Recognition of a CBM21 domain by a helical minibinder

The site posed a problem of mixed chemistry: a binder had to cover an aromatic ring while accommodating the acidic side chains and backbone groups of the surrounding loops. The target was the CBM21 domain of zebrafish protein phosphatase 1 regulatory subunit 3C-B, and the binder had 68 residues. All structures and binding effects described here were computed, not measured.

Target sequence: RNRLKKNLVCLENCIIQERSVTGTVKVSNVSFEKVVHVRITFDSWKSHTDIPCTYMNNVYGCEDVDTFSFSIDLPSFVAPHEQVEFCLSYKTHDMTYWDNNDGKNYKLV

Starting binder: SPPLSPEDVASIKAAIRRVIEENGGEEARASSAEELFELLVEAEPSAARFLRRNREATLELIREVLAQ

At the start, binder helices 1 and 4 surrounded target Phe32. Binder Ser5 and Asp8 hydrogen-bonded to target His93, while binder Arg49 and Arg53 paired with target Asp66 and Asp64. Each trial edited the best binder so far, called the parent sequence.

1. Glu7 to Gln with Ser11 to Ala gave tighter computed binding. In helix 1, Glu7 had lain near the like charge of target Asp94, whereas neutral Gln only grazed it and target His93. Ala11 gave up a hydrogen bond to target Glu33 but still rested against it and target Phe32. Less repulsion or a less polar neighbour for the ring may have helped. Both edits were kept.

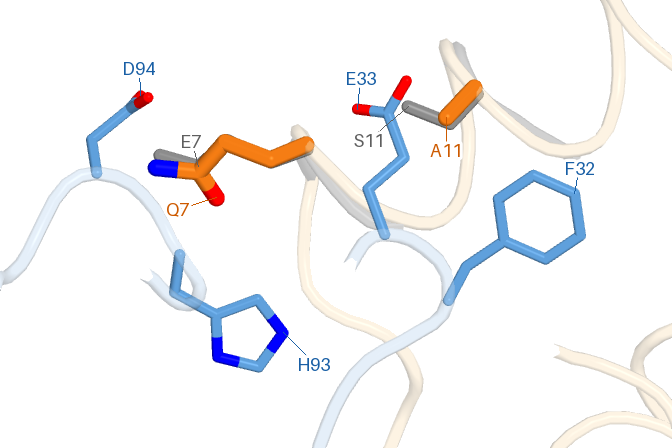
Ser11 to Ala and Glu7 to Gln, with old side chains gray, new ones orange, and target Phe32, Glu33, His93 and Asp94 blue. In every panel, a dashed line is a polar contact in that particular model; the text counts only contacts that most of the models share.

2. The variant with Ala11 to Ser, Ala14 to Arg and Glu26 to Arg, modelled with the target, seemed no different as a binder. Ser11 touched target Phe32 and Glu33 as Ala had, Arg14 just reached Glu33, and position 26 in helix 2 made no lasting contact. The added charges formed no salt bridges, and the parent sequence stood.

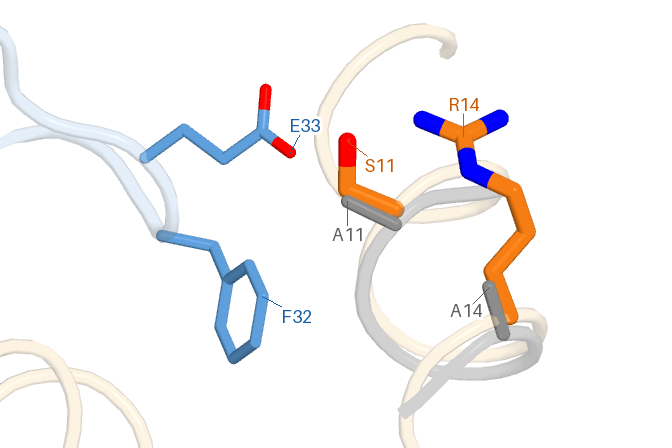
Ala11 to Ser and Ala14 to Arg, beside target Phe32 and Glu33.

3. With Ser46 to Arg, predicted affinity sank below that of the parent sequence. This helix 4 residue kept its backbone hydrogen bond to target Lys34 and its contact with target Tyr55, but binder Ser5 lost hold of target His93. The long side chain gained nothing and may have shifted the binder. It was discarded.

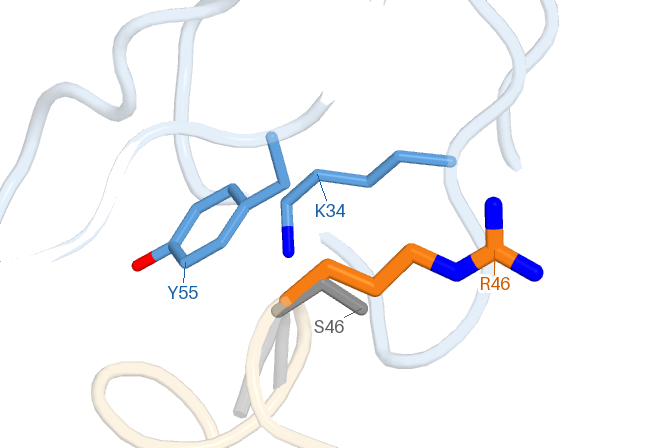
Ser46 to Arg, with target Lys34 and Tyr55.

4. Introducing Gln7 to Leu, Ala47 to Trp and Arg49 to Tyr made a looser predicted partner. Leu7 lay more fully against target His93 and Asp94, and Trp47, like Ala, touched target Phe32. Also in helix 4, Tyr49 met target Asn29 and Glu63 but lacked arginine's salt bridge to target Asp66 and backbone bonds to target Gly61, Cys62 and Val65. Binder Ser5 and Glu44 lost contacts too. Crowding or lost polar bonds could have been responsible, and no edit was kept.

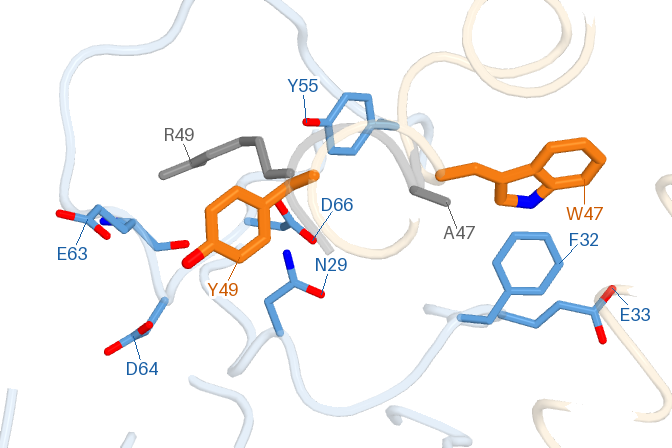
Arg49 to Tyr and Ala47 to Trp, near target Asn29, Phe32, Glu63 and Asp66.

5. Val41 to Pro seemed to help binding in the model. Neither residue, in helix 3, made lasting contact with the target, so the effect was presumably indirect, perhaps through a stiffer backbone ahead of helix 4. Binder Ser46 gained contact with target Phe68, and binder Arg52 paired with target Glu63. Binder Arg49 switched a backbone bond from target Gly61 to Val59 and lost its salt bridge. Pro41 was carried forward.

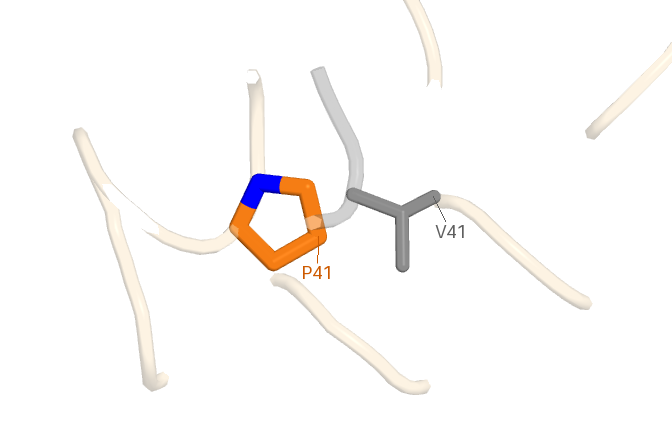
Val41 to Pro, with no target residue near enough to be drawn.

6. Glu27 to Arg with Arg49 to Asn left computed binding essentially unaltered. Position 27, in helix 2, stayed clear of the target. Asn49 exchanged arginine's bonds to the backbone of target Val59, Cys62 and Val65 for hydrogen bonds with target Asn29 and Asp66, which may have compensated. The parent sequence was retained.

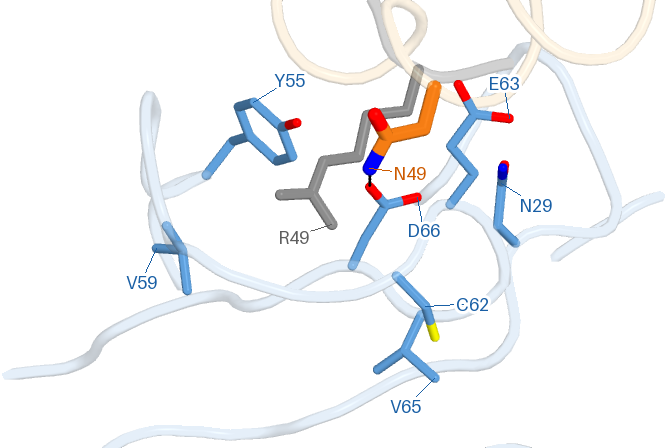
Arg49 to Asn, among target Asn29, Val59, Cys62, Glu63, Val65 and Asp66.

7. The Ala47 to Trp variant, modelled in the complex, seemed a far weaker binder. Trp still touched target Phe32, but binder Glu44 left that ring, and binder Ser46 lost both its backbone bond to target Lys34 and its contact with target Phe68. The indole probably wedged apart surfaces that a methyl group had allowed to meet. It was rejected.

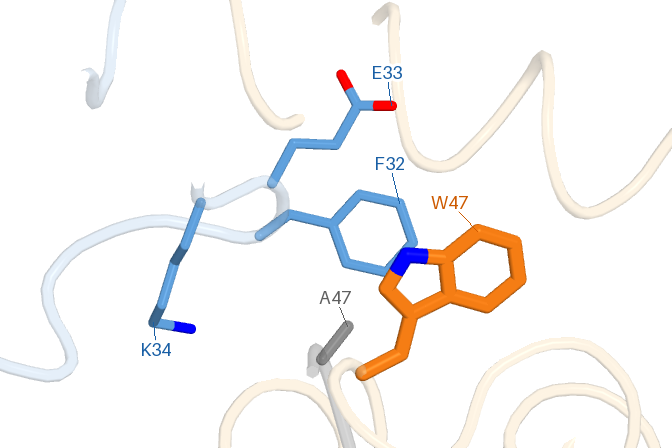
Ala47 to Trp, beside target Phe32, Glu33 and Lys34.

8. With Ala15 to Val and Pro45 to Tyr, predicted affinity fell far below that of the parent sequence. Position 15 in helix 1 remained against target Phe32, and position 45 in helix 4 still only brushed target Tyr55 and Asn57. Despite new polar bonds elsewhere, binder Ser46 again lost target Lys34 and Phe68. Branched Val may have crowded the ring, or removing Pro may have loosened the helix. Neither edit was kept.

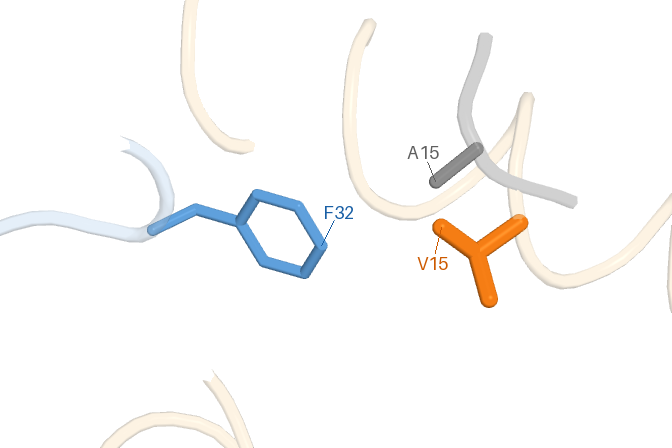
Ala15 to Val, with target Phe32.

9. Introducing Ser5 to Ala, Glu22 to Asp and Ala47 to Gly made a tighter predicted partner. Ala5, in the opening loop, replaced a hydrogen bond to target His93 with simple packing, and position 22 in helix 1 stayed outside the interface. Where Ala47 had rested on target Phe32, Gly only skimmed it and target Lys34. The extra room may have eased the fit, although no edit was tested alone. All three entered the parent sequence.

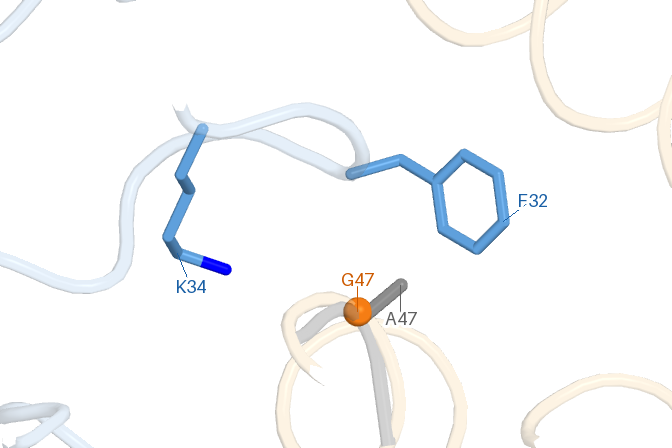
Ala47 to Gly, with target Phe32 and Lys34.

10. Ala5 to Gln with Glu44 to Val gave much the same computed binding. Gln5 added a hydrogen bond to target His93. Val44, in the loop before helix 4, kept contact with target Phe32 and removed a like charge near target Glu33. The contacts did not explain why these apparent gains brought no benefit, and neither edit was adopted.

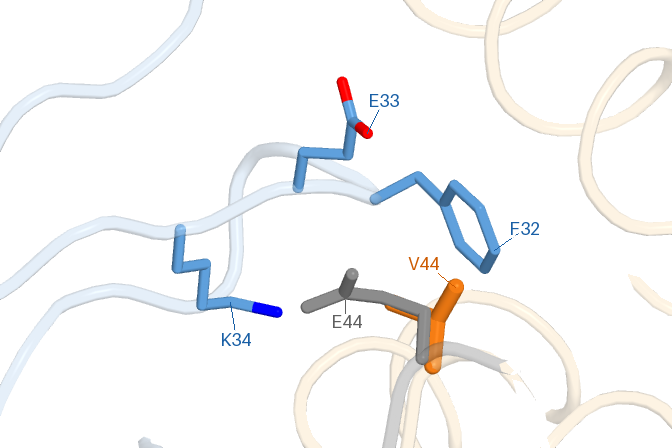
Glu44 to Val, near target Phe32, Glu33 and Lys34.

11. The variant with Pro45 to Lys and Gly47 to Ala seemed a weaker binder when modelled. Lys45, like Pro, scarcely reached the target. Ala47 settled back onto target Phe32, while binder Ser46 lost target Phe68. This was consistent with a preference for minimal bulk at position 47, although losing proline could also have mattered. Both edits were dropped.

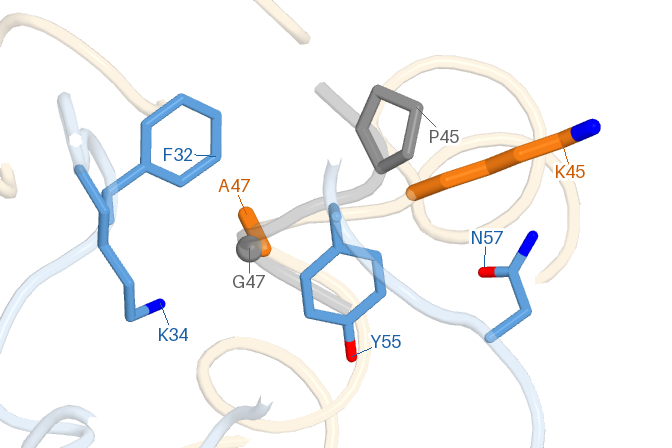
Gly47 to Ala and Pro45 to Lys, with target Phe32, Lys34, Tyr55 and Asn57.

12. With Ile12 to Val, Ser46 to Tyr and Gly47 to Asn, predicted affinity dropped far below that of the parent sequence, which was retained. Ile12 in helix 1 had covered target Phe32, and Ser46 had fitted against target Tyr55 and Phe68. The variant could not be placed reliably, so its contacts were unknown. Added bulk at positions 46 and 47 was a plausible cause.

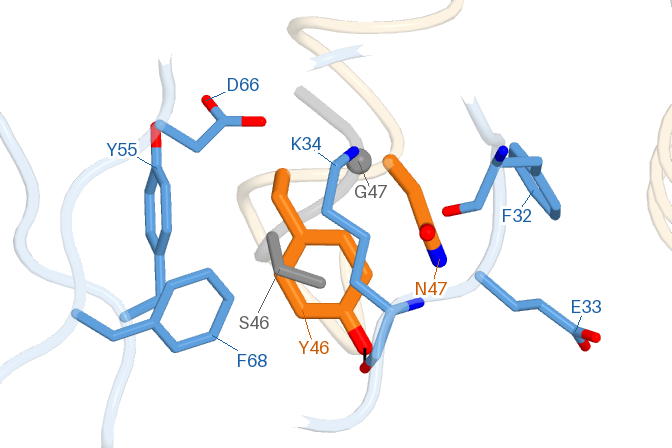
Ser46 to Tyr and Gly47 to Asn, with target Phe32, Lys34, Tyr55 and Phe68.

13. Introducing Val9 to Ser, Ala11 to Ser and Ser31 to Leu into the binder made a looser predicted partner. Ser11 kept contact with target Glu33 but lost target Phe32. Positions 9, in helix 1, and 31, in a loop, had no lasting target contact before or after. Since Ser11 had been tolerated in trial 2, the other edits or the changed context may have contributed. None was kept.

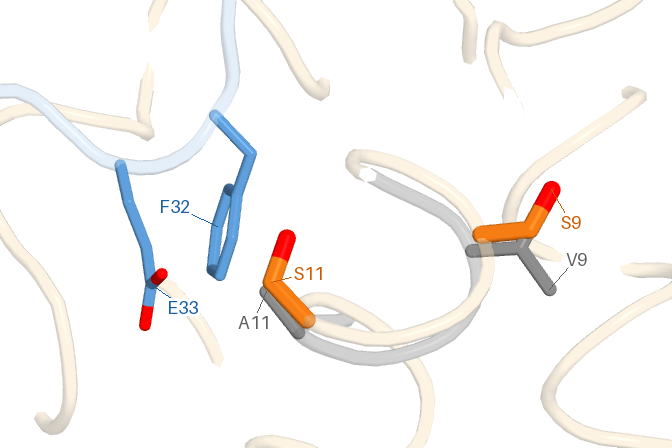
Ala11 to Ser and Val9 to Ser, with target Phe32 and Glu33.

14. Gln7 to Leu with Glu64 to Arg seemed neutral for modelled binding. Leu7 lay against target His93 and Asp94, which Gln had only grazed, and binder position 64 in helix 5 remained out of contact. Binder Arg52 lost its salt bridge to target Glu63. Nonpolar contact at this polar edge apparently offered little, and the parent sequence stood.

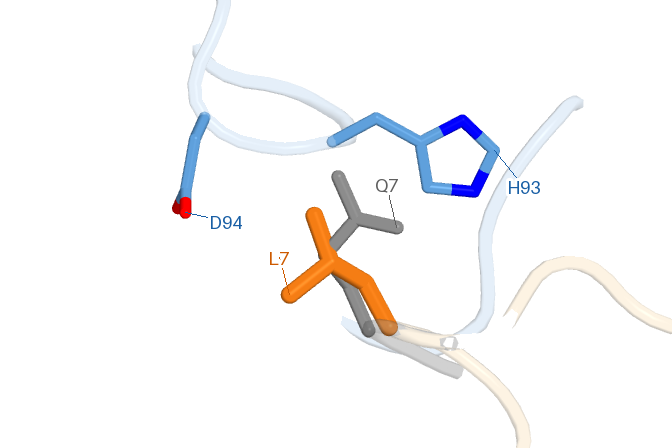
Gln7 to Leu, beside target His93 and Asp94.

15. Gly47 to Met with Phe50 to His gave far weaker computed binding. Phe50, in helix 4, had spread across target Val30, Ser31 and Phe32, but no dependable arrangement emerged for the variant. Met may have overfilled the space beside target Phe32, and the smaller, more polar His may have been a poor substitute for a phenyl ring. Both were rejected.

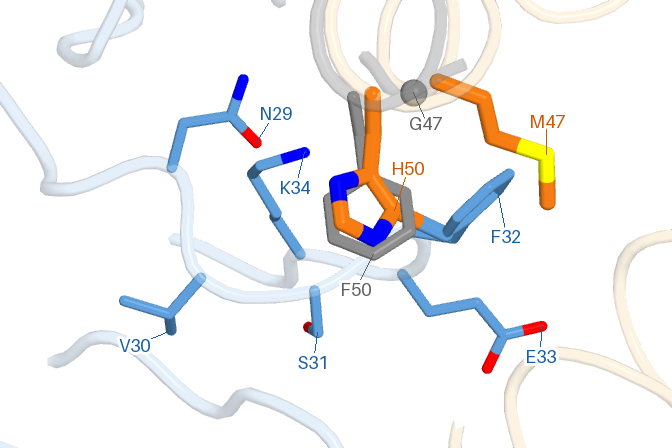
Phe50 to His and Gly47 to Met, with target Val30, Ser31, Phe32 and Lys34.

16. The Ser46 to Gln variant, modelled with the target, seemed a weaker binder. Gln bonded to the backbone of target Lys34 and still touched target Tyr55, but no longer met target Phe68. As with Arg earlier, the likely fault was a side chain too long for the space. Ser46 stayed.

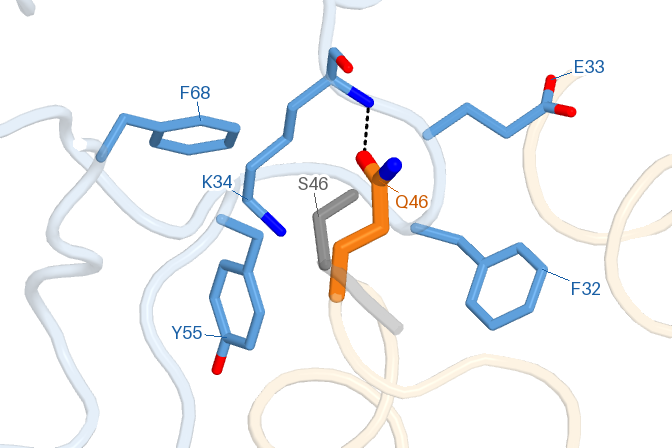
Ser46 to Gln, near target Lys34, Tyr55 and Phe68.

17. With Ala11 to His and Ser46 to Tyr, predicted affinity sank far below that of the parent sequence. Both original residues were small and in direct contact, Ala11 with target Phe32 and Glu33, and Ser46 with target Tyr55 and Phe68. No trustworthy complex was obtained. Tyr46, shared with trial 12, was a likely culprit, although His11 could not be cleared. Neither was kept.

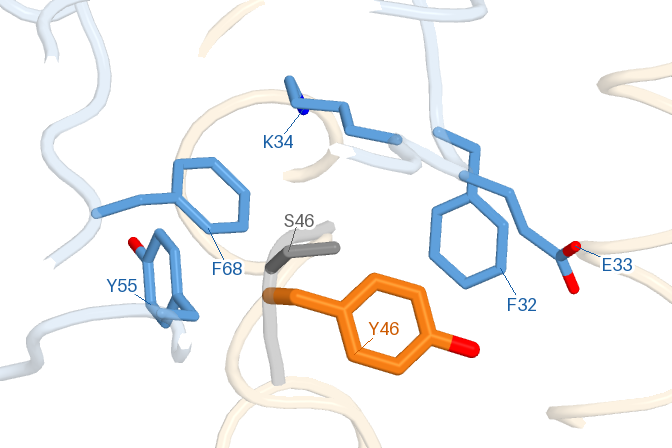
Ser46 to Tyr, with target Phe32, Lys34, Tyr55 and Phe68.

18. Introducing Arg49 to His made a partner of about equal predicted strength. Arg had bonded to the backbone of target Gly61, Cys62 and Val65 and paired with target Glu63. His instead lay against target Asn58, Glu63 and Asp66, hydrogen-bonding to the last. This region apparently accepted several polar arrangements. Arg49 remained.

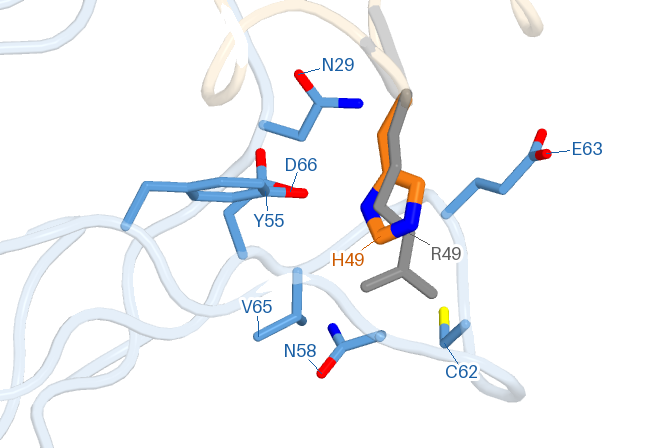
Arg49 to His, among target Asn58, Cys62, Glu63, Val65 and Asp66.

19. Val9 to Ser, Asp22 to Ala and Ala30 to Gly together seemed neutral for modelled binding. These positions in helices 1 and 2 made no lasting target contact in either form, and binder Arg49 and Arg53 merely exchanged backbone partners. The result suggested that Ser9 alone had not caused the decline in trial 13. The parent sequence was unchanged.

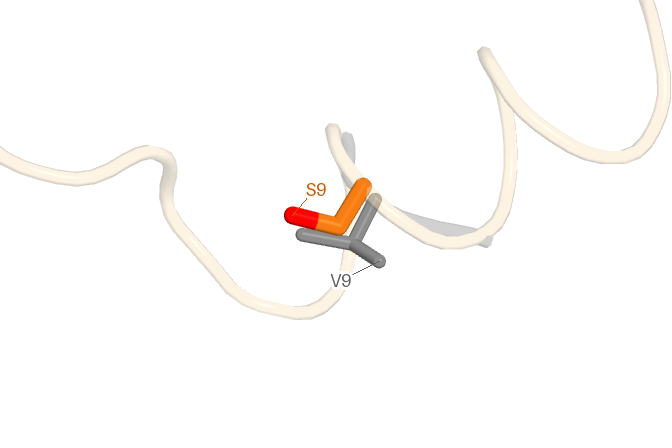
Val9 to Ser, with no target residue near enough to be drawn.

The best design was that of trial 9, with a confidently modelled interface and far better predicted binding than the start. It carried Ser5 to Ala, Glu7 to Gln, Ser11 to Ala, Glu22 to Asp, Val41 to Pro and Ala47 to Gly.

Final binder: SPPLAPQDVAAIKAAIRRVIEDNGGEEARASSAEELFELLPEAEPSGARFLRRNREATLELIREVLAQ

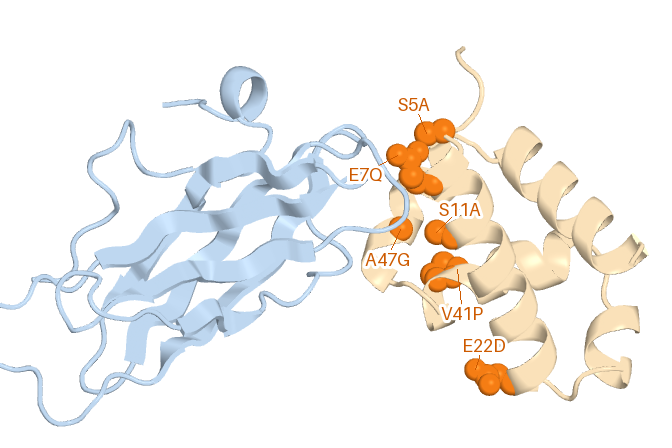
The final complex, with the target pale blue, the binder pale orange and side chains that differ from the start as orange spheres.

The predictions favored a close, largely nonpolar enclosure for target Phe32, built from binder Ala11, Ile12, Ala15, Phe50 and Leu51, with Glu or Val at position 44. Binder Asp8, never edited, hydrogen-bonded to the backbone of that phenylalanine and to target His93. Small residues were favored in helix 4: Ser46 against target Lys34, Tyr55 and Phe68, and probably Gly at position 47. Binder Pro41 helped without lasting contact of its own.

Around target Glu63, Asp64 and Asp66, the favored design offered cations and hydrogen-bond donors through binder Arg49, Arg52 and Arg53, with His or Asn tolerated at position 49. It also placed an uncharged residue at position 7, near target Asp94. The clearest thing to avoid was bulk at binder positions 46 and 47. Enlarging Ala11 to His or Ala15 to Val, or replacing Ile12, Pro45 or Phe50, also accompanied predicted losses, but was tested only alongside other edits.